Engineer: Which surface of the target does this minibinder cover? The target is a PIN domain-containing protein from Chloroflexota.

Target sequence: MPVKKVVLNASPLILLCNGDLSFILPELFPEIVVPEAVWQEIVNGSHLDLAAKIVPKLNWLKKVSILPAPDVIRWDLGVGETEVLSFALKYTEYTPVLDDMLAKKCAHSLDVHTMGTGTILILAKDRRLIESVEQSLRKLQSVGLWISEPIIQMLKRKAGE

Starting binder, 67 residues: MPRLTPEQRARLIRFFERVARENEKAAGLARATALYLRTGEVRPEDRAGVEEAIYVMNDAFLYYPGD

Structure prediction before any mutation:
Amino acid sequence: MPVKKVVLNASPLILLCNGDLSFILPELFPEIVVPEAVWQEIVNGSHLDLAAKIVPKLNWLKKVSILPAPDVIRWDLGVGETEVLSFALKYTEYTPVLDDMLAKKCAHSLDVHTMGTGTILILAKDRRLIESVEQSLRKLQSVGLWISEPIIQMLKRKAGE
Amino acid sequence: MPRLTPEQRARLIRFFERVARENEKAAGLARATALYLRTGEVRPEDRAGVEEAIYVMNDAFLYYPGD
């Protein structure tokens, strides 16, 4: 299922930036947007946070506005996640990119398919943008990705490693 | 038996015990997840990990179906 347009949550974007892997995003996806709440979350971060410095300079990243959808609001997600899912619900050509399990559960209940960081790395390896999904996951762990060893092994196996 | 200093031996023992535990954990999660998908049964302490595995791996199969 080819994905051309994505709307990013803060966490995957921050992790990829901090892990020096943000370059894979424009190679995988022709159009990449973030809602206003996600933008603000990232740029209002610590000035020592690499993502806060990098994200404003990414010429392929477009900021969008969205009114939160009532069907998403009732899930009491974070503000960024609420806007990501509200955008994907209204503009169905966009795939929401997020890792939080409650947010994925919300999306599933609304028949919205989501993409996580692990899948992005698998797609990047398939396109030969990275050498190893496991290596990249370990790199992202070092910059704050919370992921269990069993999940790393499952993603590694799915990637043919 | 290869010649090892006591320090080298201790480090290797710790390494191989860790590898064994990690492999057992992955197998345990995979079996619990398969059982849950087949039957709806899951131990309360396993639910979070099983649900994570399902969402993460279903996601990967959807966008990268592979073989």

Analyst: It covers a largely helical surface, where the target's Met101, Ile122, Leu123, Met154 and Leu155 lie among Lys104, Lys105, Lys158 and a loop from His113 to Gly116. The binder's third helix and the tail after it make most of the contacts, while its first two helices reach target Glu149 and Pro150. All structures and outcomes here are a model's predictions, plausible but not confirmed by measurement.

Engineer: Suppose someone swaps in Tyr64Ile. Is that an upgrade for binding?

Analyst: No, more of a wash in the predictions. In the binder's tail, isoleucine still lies against target Ile122 and Leu123 but gives up tyrosine's hydrogen bond to Asp126, which suggests that bond is dispensable. The starting design remains the template, the best design so far, on which each variant is built.

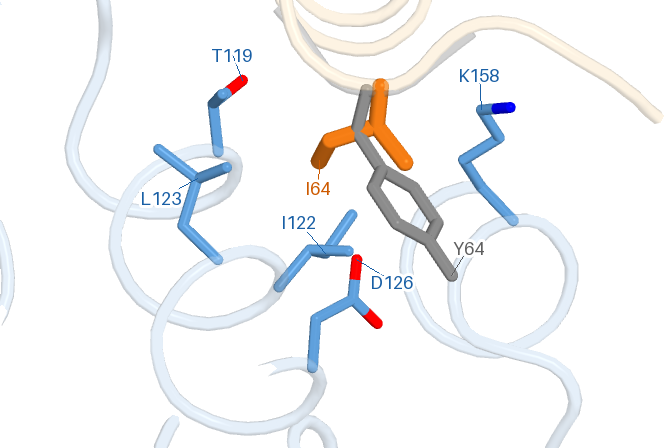
Tyr64Ile, with the old side chain gray, the new one orange, and target residues including Ile122, Leu123 and Asp126 blue. In every panel, a dashed line is a polar contact in that particular model; some don't hold up in repeat predictions, and the text doesn't count them.

Engineer: Does Pro65Trp undermine what the template already does well?

Analyst: Yes, it undermines predicted binding. The tail proline's backbone hydrogen-bonds to target Lys158, whereas tryptophan only grazes that lysine. Tyr64Ile loses the same bond harmlessly, so proline's rigidity may be what matters.

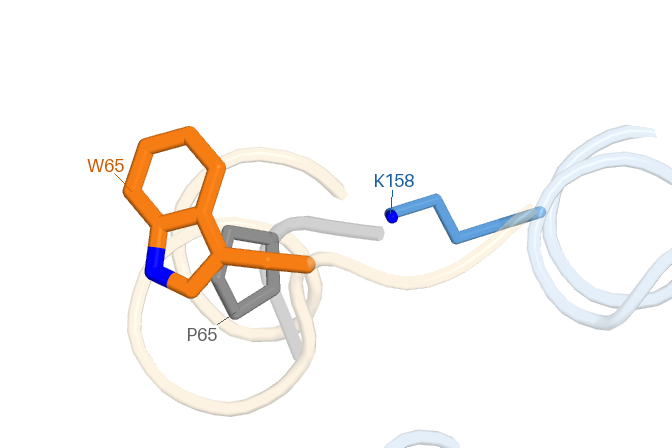
Pro65Trp beside target Lys158.

Engineer: Imagine a binder that differs from the template only by Ala60Pro. How does its affinity compare?

Analyst: Its predicted affinity is far lower. Alanine's backbone hydrogen bond to target Thr119 gives way to a contact with His113, the binder shifts, and its Asp59 loses a salt bridge to target Lys104. Proline lacks an amide hydrogen and probably distorts the third helix.

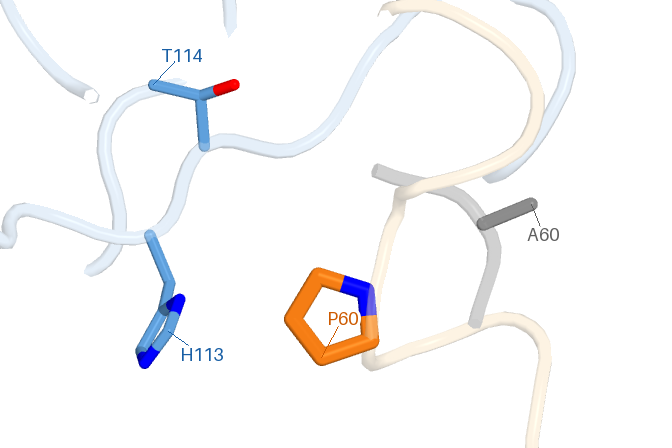
Ala60Pro near target His113 and Thr114, with the old binder laid onto the new pose.

Engineer: Quick check on Leu62Arg: gain, loss, or wash?

Analyst: A predicted gain, and this variant becomes the template. On the third helix, arginine keeps leucine's contact with target His113 and adds a hydrogen bond to it. Binder Tyr63 also bonds to that histidine's backbone, and binder Ala53 meets target Met154. The site may simply prefer a polar side chain to leucine, so the new bonds need not be the cause.

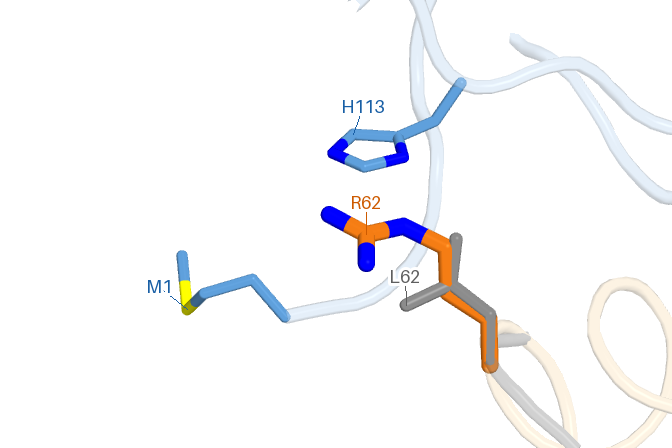
Leu62Arg with target Met1 and His113.

Engineer: I would like to know how Asp59Glu compares with the template in affinity.

Analyst: It matches closely in the model, so aspartate stays. The longer acid still reaches from the third helix to target Lys104 and the Gly116 backbone, while trading a hydrogen bond with Thr119 for one with Thr114.

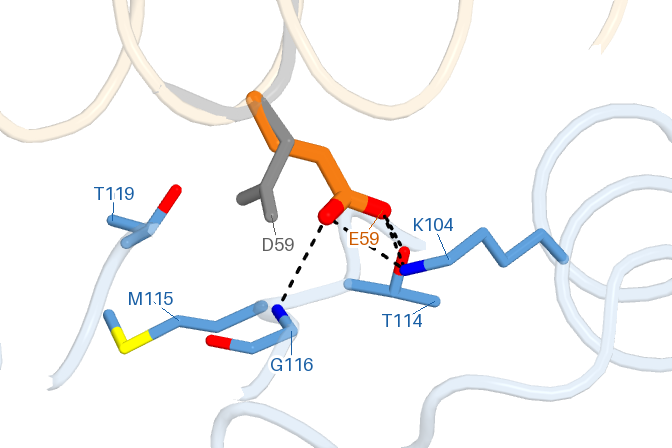
Asp59Glu among target Lys104, Thr114, Gly116 and Thr119.

Engineer: Would Tyr55Trp hurt the binder's grip on the target?

Analyst: No, binding is expected to hold steady. Either ring rests against target Met101, Lys104, Lys105 and His108, so this third-helix site appears to have room for more bulk. Binder Asp59 loses its salt bridge to Lys104 at no evident cost. Tyrosine is retained.

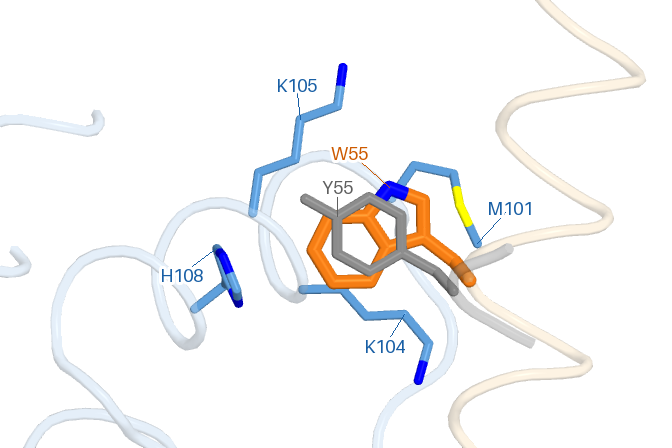
Tyr55Trp against target Met101, Lys104, Lys105 and His108.

Engineer: Suppose Leu29Ile goes in. Is that an upgrade?

Analyst: No, the model makes it a wash, and leucine stays. Both isomers offer target Pro150 and Met154 a similar nonpolar surface from the second helix. Binder Glu52 exchanges its contact with target Met101 for hydrogen bonds to Ser148, without net benefit.

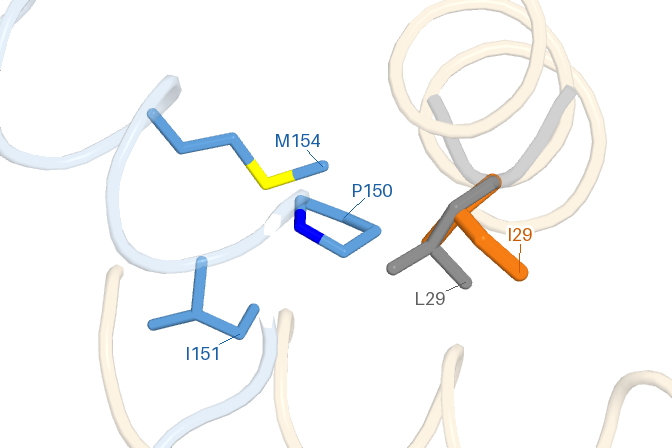
Leu29Ile near target Pro150, Ile151 and Met154.

Engineer: Does Tyr64Asp undermine the template's hold?

Analyst: Yes, the predicted hold weakens. Aspartate forms a salt bridge with target Lys158 but abandons Ile122 and Leu123, and neighbouring binder Tyr63 loses contact with target Thr95 and His113. Since isoleucine is tolerated here, covering the hydrophobic patch seems worth more than pairing charges.

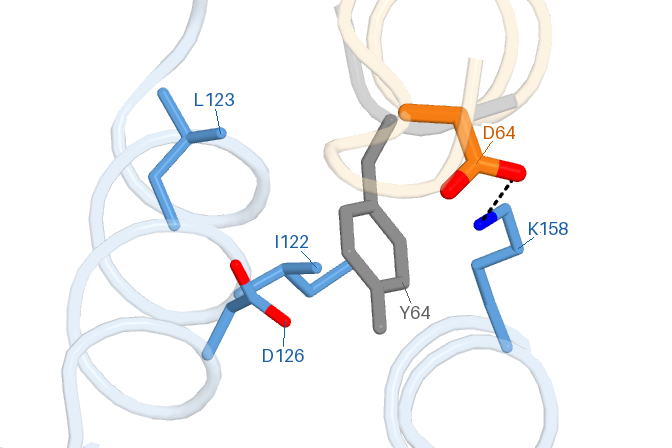
Tyr64Asp with target Ile122, Leu123, Asp126 and Lys158.

Engineer: Imagine Asp59Tyr as the only difference. Where does affinity land?

Analyst: Far below the template's, as modelled. Tyrosine leans on target His113 and Thr114, giving up aspartate's links to Lys104, Met115, Gly116 and Thr119. Binder Ala60 also loses its bond to Thr119. The ring is probably too large for a site where a compact polar group meets the target's backbone.

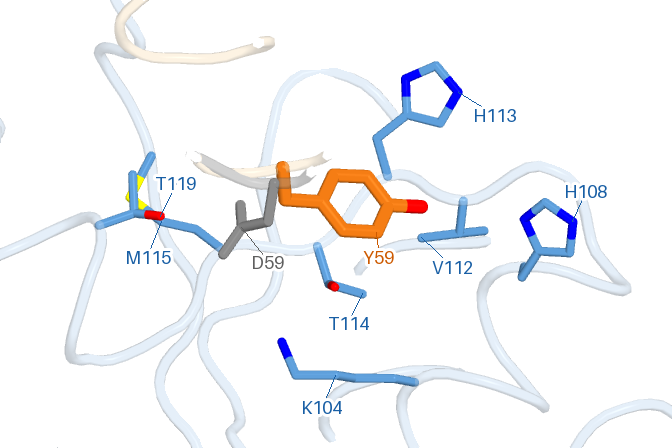
Asp59Tyr among target Lys104, His113, Thr114, Met115 and Thr119.

Engineer: Sanity check on Pro65Tyr: gain, loss, or wash?

Analyst: A computed loss. Like tryptophan, tyrosine hardly reaches target Lys158, and the backbone hydrogen bond disappears. Both rings seem to sacrifice proline's restraint on the tail without finding a surface to settle on.

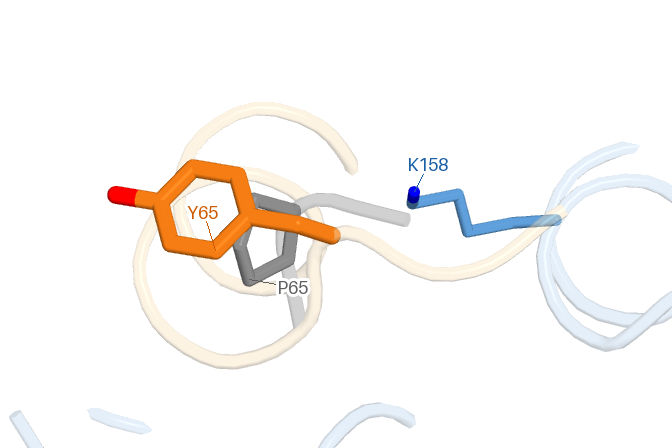
Pro65Tyr beside target Lys158.

Engineer: How does the Ala53Gly variant measure up in affinity?

Analyst: It is predicted to fall short of the template. Alanine's methyl group sits against target Met154, while glycine only skims Ile151 and Met154, and binder Asp59 loses contact with target Met115. Lost packing and a more flexible third helix could both contribute.

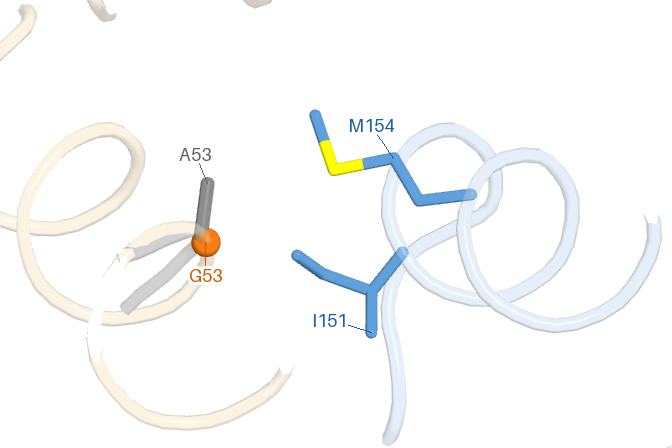
Ala53Gly near target Ile151 and Met154.

Engineer: Would Ala30Tyr hurt the grip?

Analyst: No, modelled binding holds steady. This second-helix alanine scarcely meets target Met154, whereas tyrosine contacts it and Pro150 and hydrogen-bonds to the Pro150 backbone. However, binder Leu29 and Met57 lose contact with target Met154 and Leu155 respectively, which may cancel the benefit. The template keeps alanine.

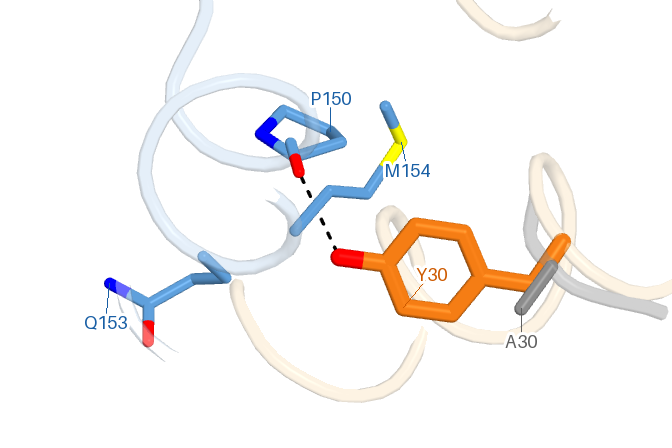
Ala30Tyr with target Pro150, Gln153 and Met154.

Engineer: Suppose someone substitutes Tyr55Phe. Is that an upgrade?

Analyst: No, a predicted wash, so it is not carried forward. Phenylalanine covers the same target residues as tyrosine, from Met101 to His108. With tryptophan also tolerated, an aromatic face seems sufficient and the hydroxyl optional.

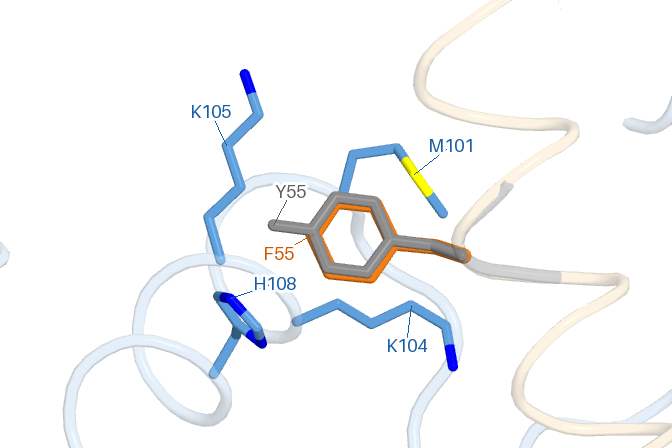
Tyr55Phe against target Met101, Lys104, Lys105 and His108.

Engineer: Does Glu51Asp undermine anything the template does well?

Analyst: No, it keeps pace in the predictions. The shorter acid on the third helix preserves the salt bridge to target Lys105, whose flexible side chain can presumably accommodate either length. Glutamate stays.

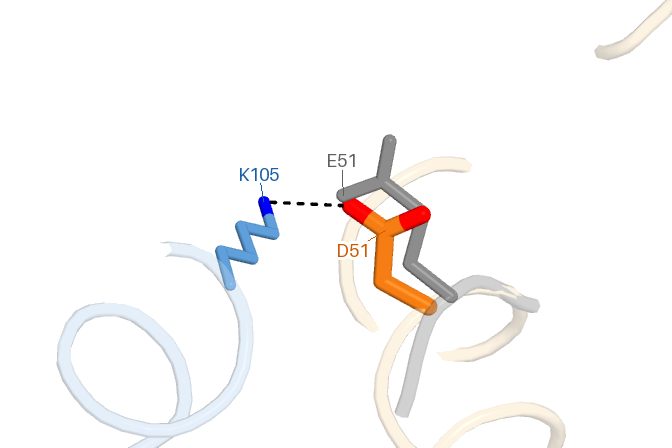
Glu51Asp beside target Lys105.

Engineer: Imagine a version that differs only by Lys25Glu. How does its affinity compare?

Analyst: Its predicted affinity is far higher, and it becomes the template, with Leu62Arg retained. At the start of the second helix, lysine contacts target Pro150, while glutamate lies against target Glu149. Those like charges should repel, so the local contact does not explain the result. Elsewhere, binder Phe15 gains contacts with target Met154 and Arg157, and binder Pro2 with target His108. The likely benefit is a repositioning that brings more of the first helix onto the target.

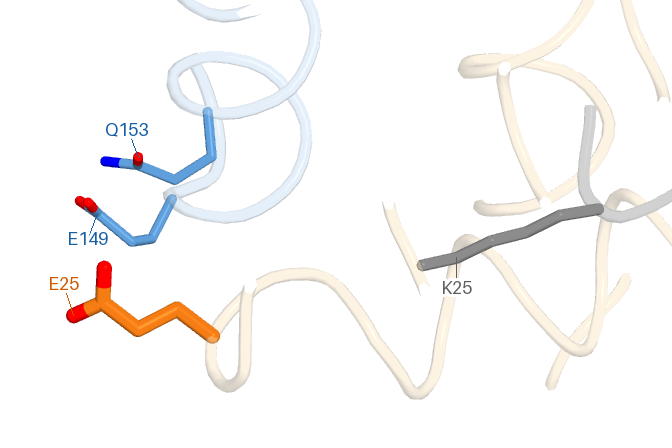
Lys25Glu near target Glu149 and Gln153, with the old binder laid onto the new pose.

Engineer: Quick check on Glu22Ile: gain, loss, or wash?

Analyst: A large predicted loss. In the template, this first-helix glutamate forms a salt bridge with target Arg157. Isoleucine cannot, and touches Gln153 instead. The contacts just gained by binder Pro2 and Phe15 also vanish, suggesting that the charge pair helps hold that helix in place.

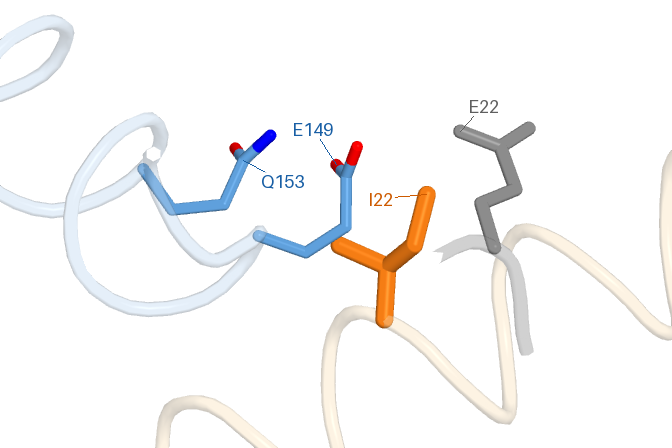
Glu22Ile near target Glu149 and Gln153, with the old binder superimposed on the new pose.

Engineer: I would like to know how Arg62Glu compares with the template.

Analyst: Its computed affinity is a close match, and arginine stays. Glutamate loses the hydrogen bond to target His113 and makes only glancing contact there. In this template, then, neither that bond nor the positive charge appears necessary, which fits a general preference for polarity.

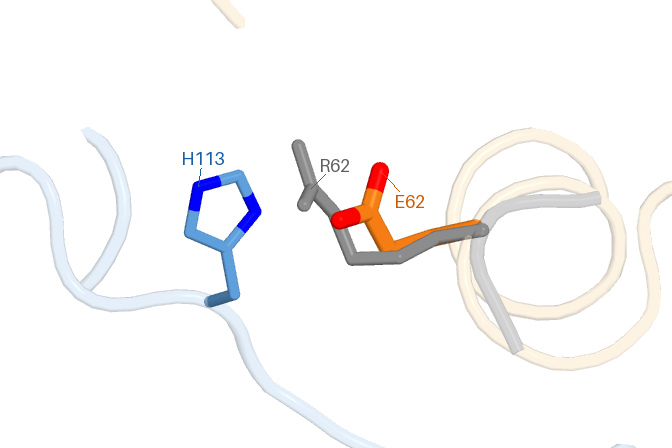
Arg62Glu beside target His113.

Engineer: Would Glu25Arg hurt the binder's grip?

Analyst: Yes, it is expected to weaken binding sharply. Arginine leaves target Glu149 for Pro150, the contact lysine makes. Binder Phe15 comes away from target Met154 and Arg157, and binder Pro2 from target His108. Both positive residues at position 25 thus seem to disfavor the broader interface.

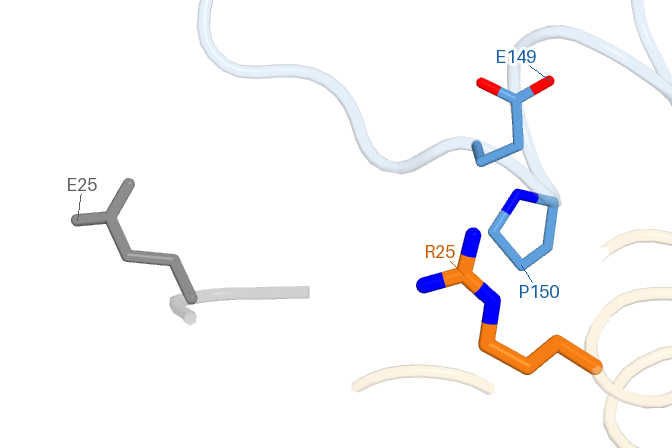
Glu25Arg near target Glu149 and Pro150, with the old binder overlaid on the new pose.

Engineer: Suppose Asp59Asn is swapped in. Is that an upgrade?

Analyst: No, the prediction is a wash, and the template stands. Asparagine loses the salt bridge to target Lys104 but keeps the Met115 contact and the hydrogen bonds to Gly116 and Thr119, adding one to the Thr114 backbone. Aspartate, glutamate and asparagine all touch Met115 and bond to the Gly116 backbone, while tyrosine does neither, so that fit probably matters more than charge.

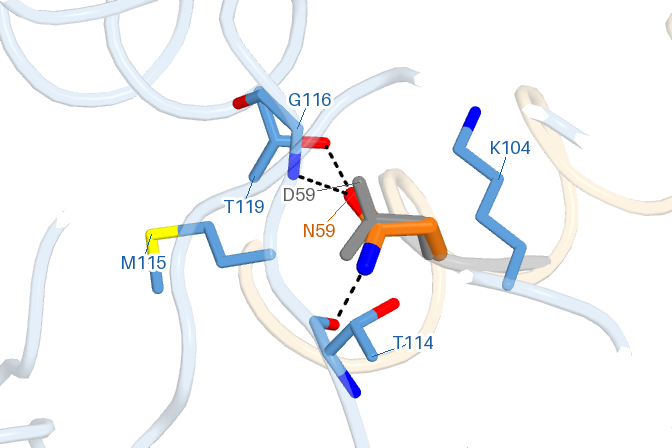
Asp59Asn among target Lys104, Thr114, Met115, Gly116 and Thr119.

Engineer: Which design comes out best overall?

Analyst: Lys25Glu/Leu62Arg, which is predicted to bind far better than the start, with a confidently modelled interface.

Its sequence: MPRLTPEQRARLIRFFERVARENEEAAGLARATALYLRTGEVRPEDRAGVEEAIYVMNDAFRYYPGD

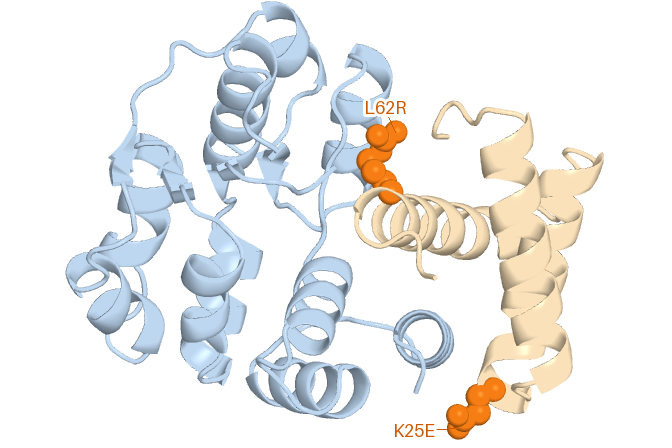
The whole final complex, with the target pale blue, the binder pale orange and the Lys25Glu/Leu62Arg side chains as orange spheres.

Engineer: What does this target want from a binder?

Analyst: The predictions favor an intact third helix with an aromatic ring at binder position 55, alanines at 53 and 60, and a modestly sized polar group at 59 that bonds to the backbone of target Gly116. Either acid serves at 51 opposite target Lys105, and either charge at 62. In the tail, they favor a hydrophobic side chain at 64 over target Ile122 and Leu123, followed by proline.

They also favor bringing in the first helix, with glutamate at 25, binder Glu22 paired with target Arg157, and binder Phe15 against target Met154. The substitutions to avoid most are lysine or arginine at 25, isoleucine at 22, tyrosine at 59 and proline at 60. Glycine at 53, aspartate at 64 and large aromatic rings at 65 also lower predicted binding.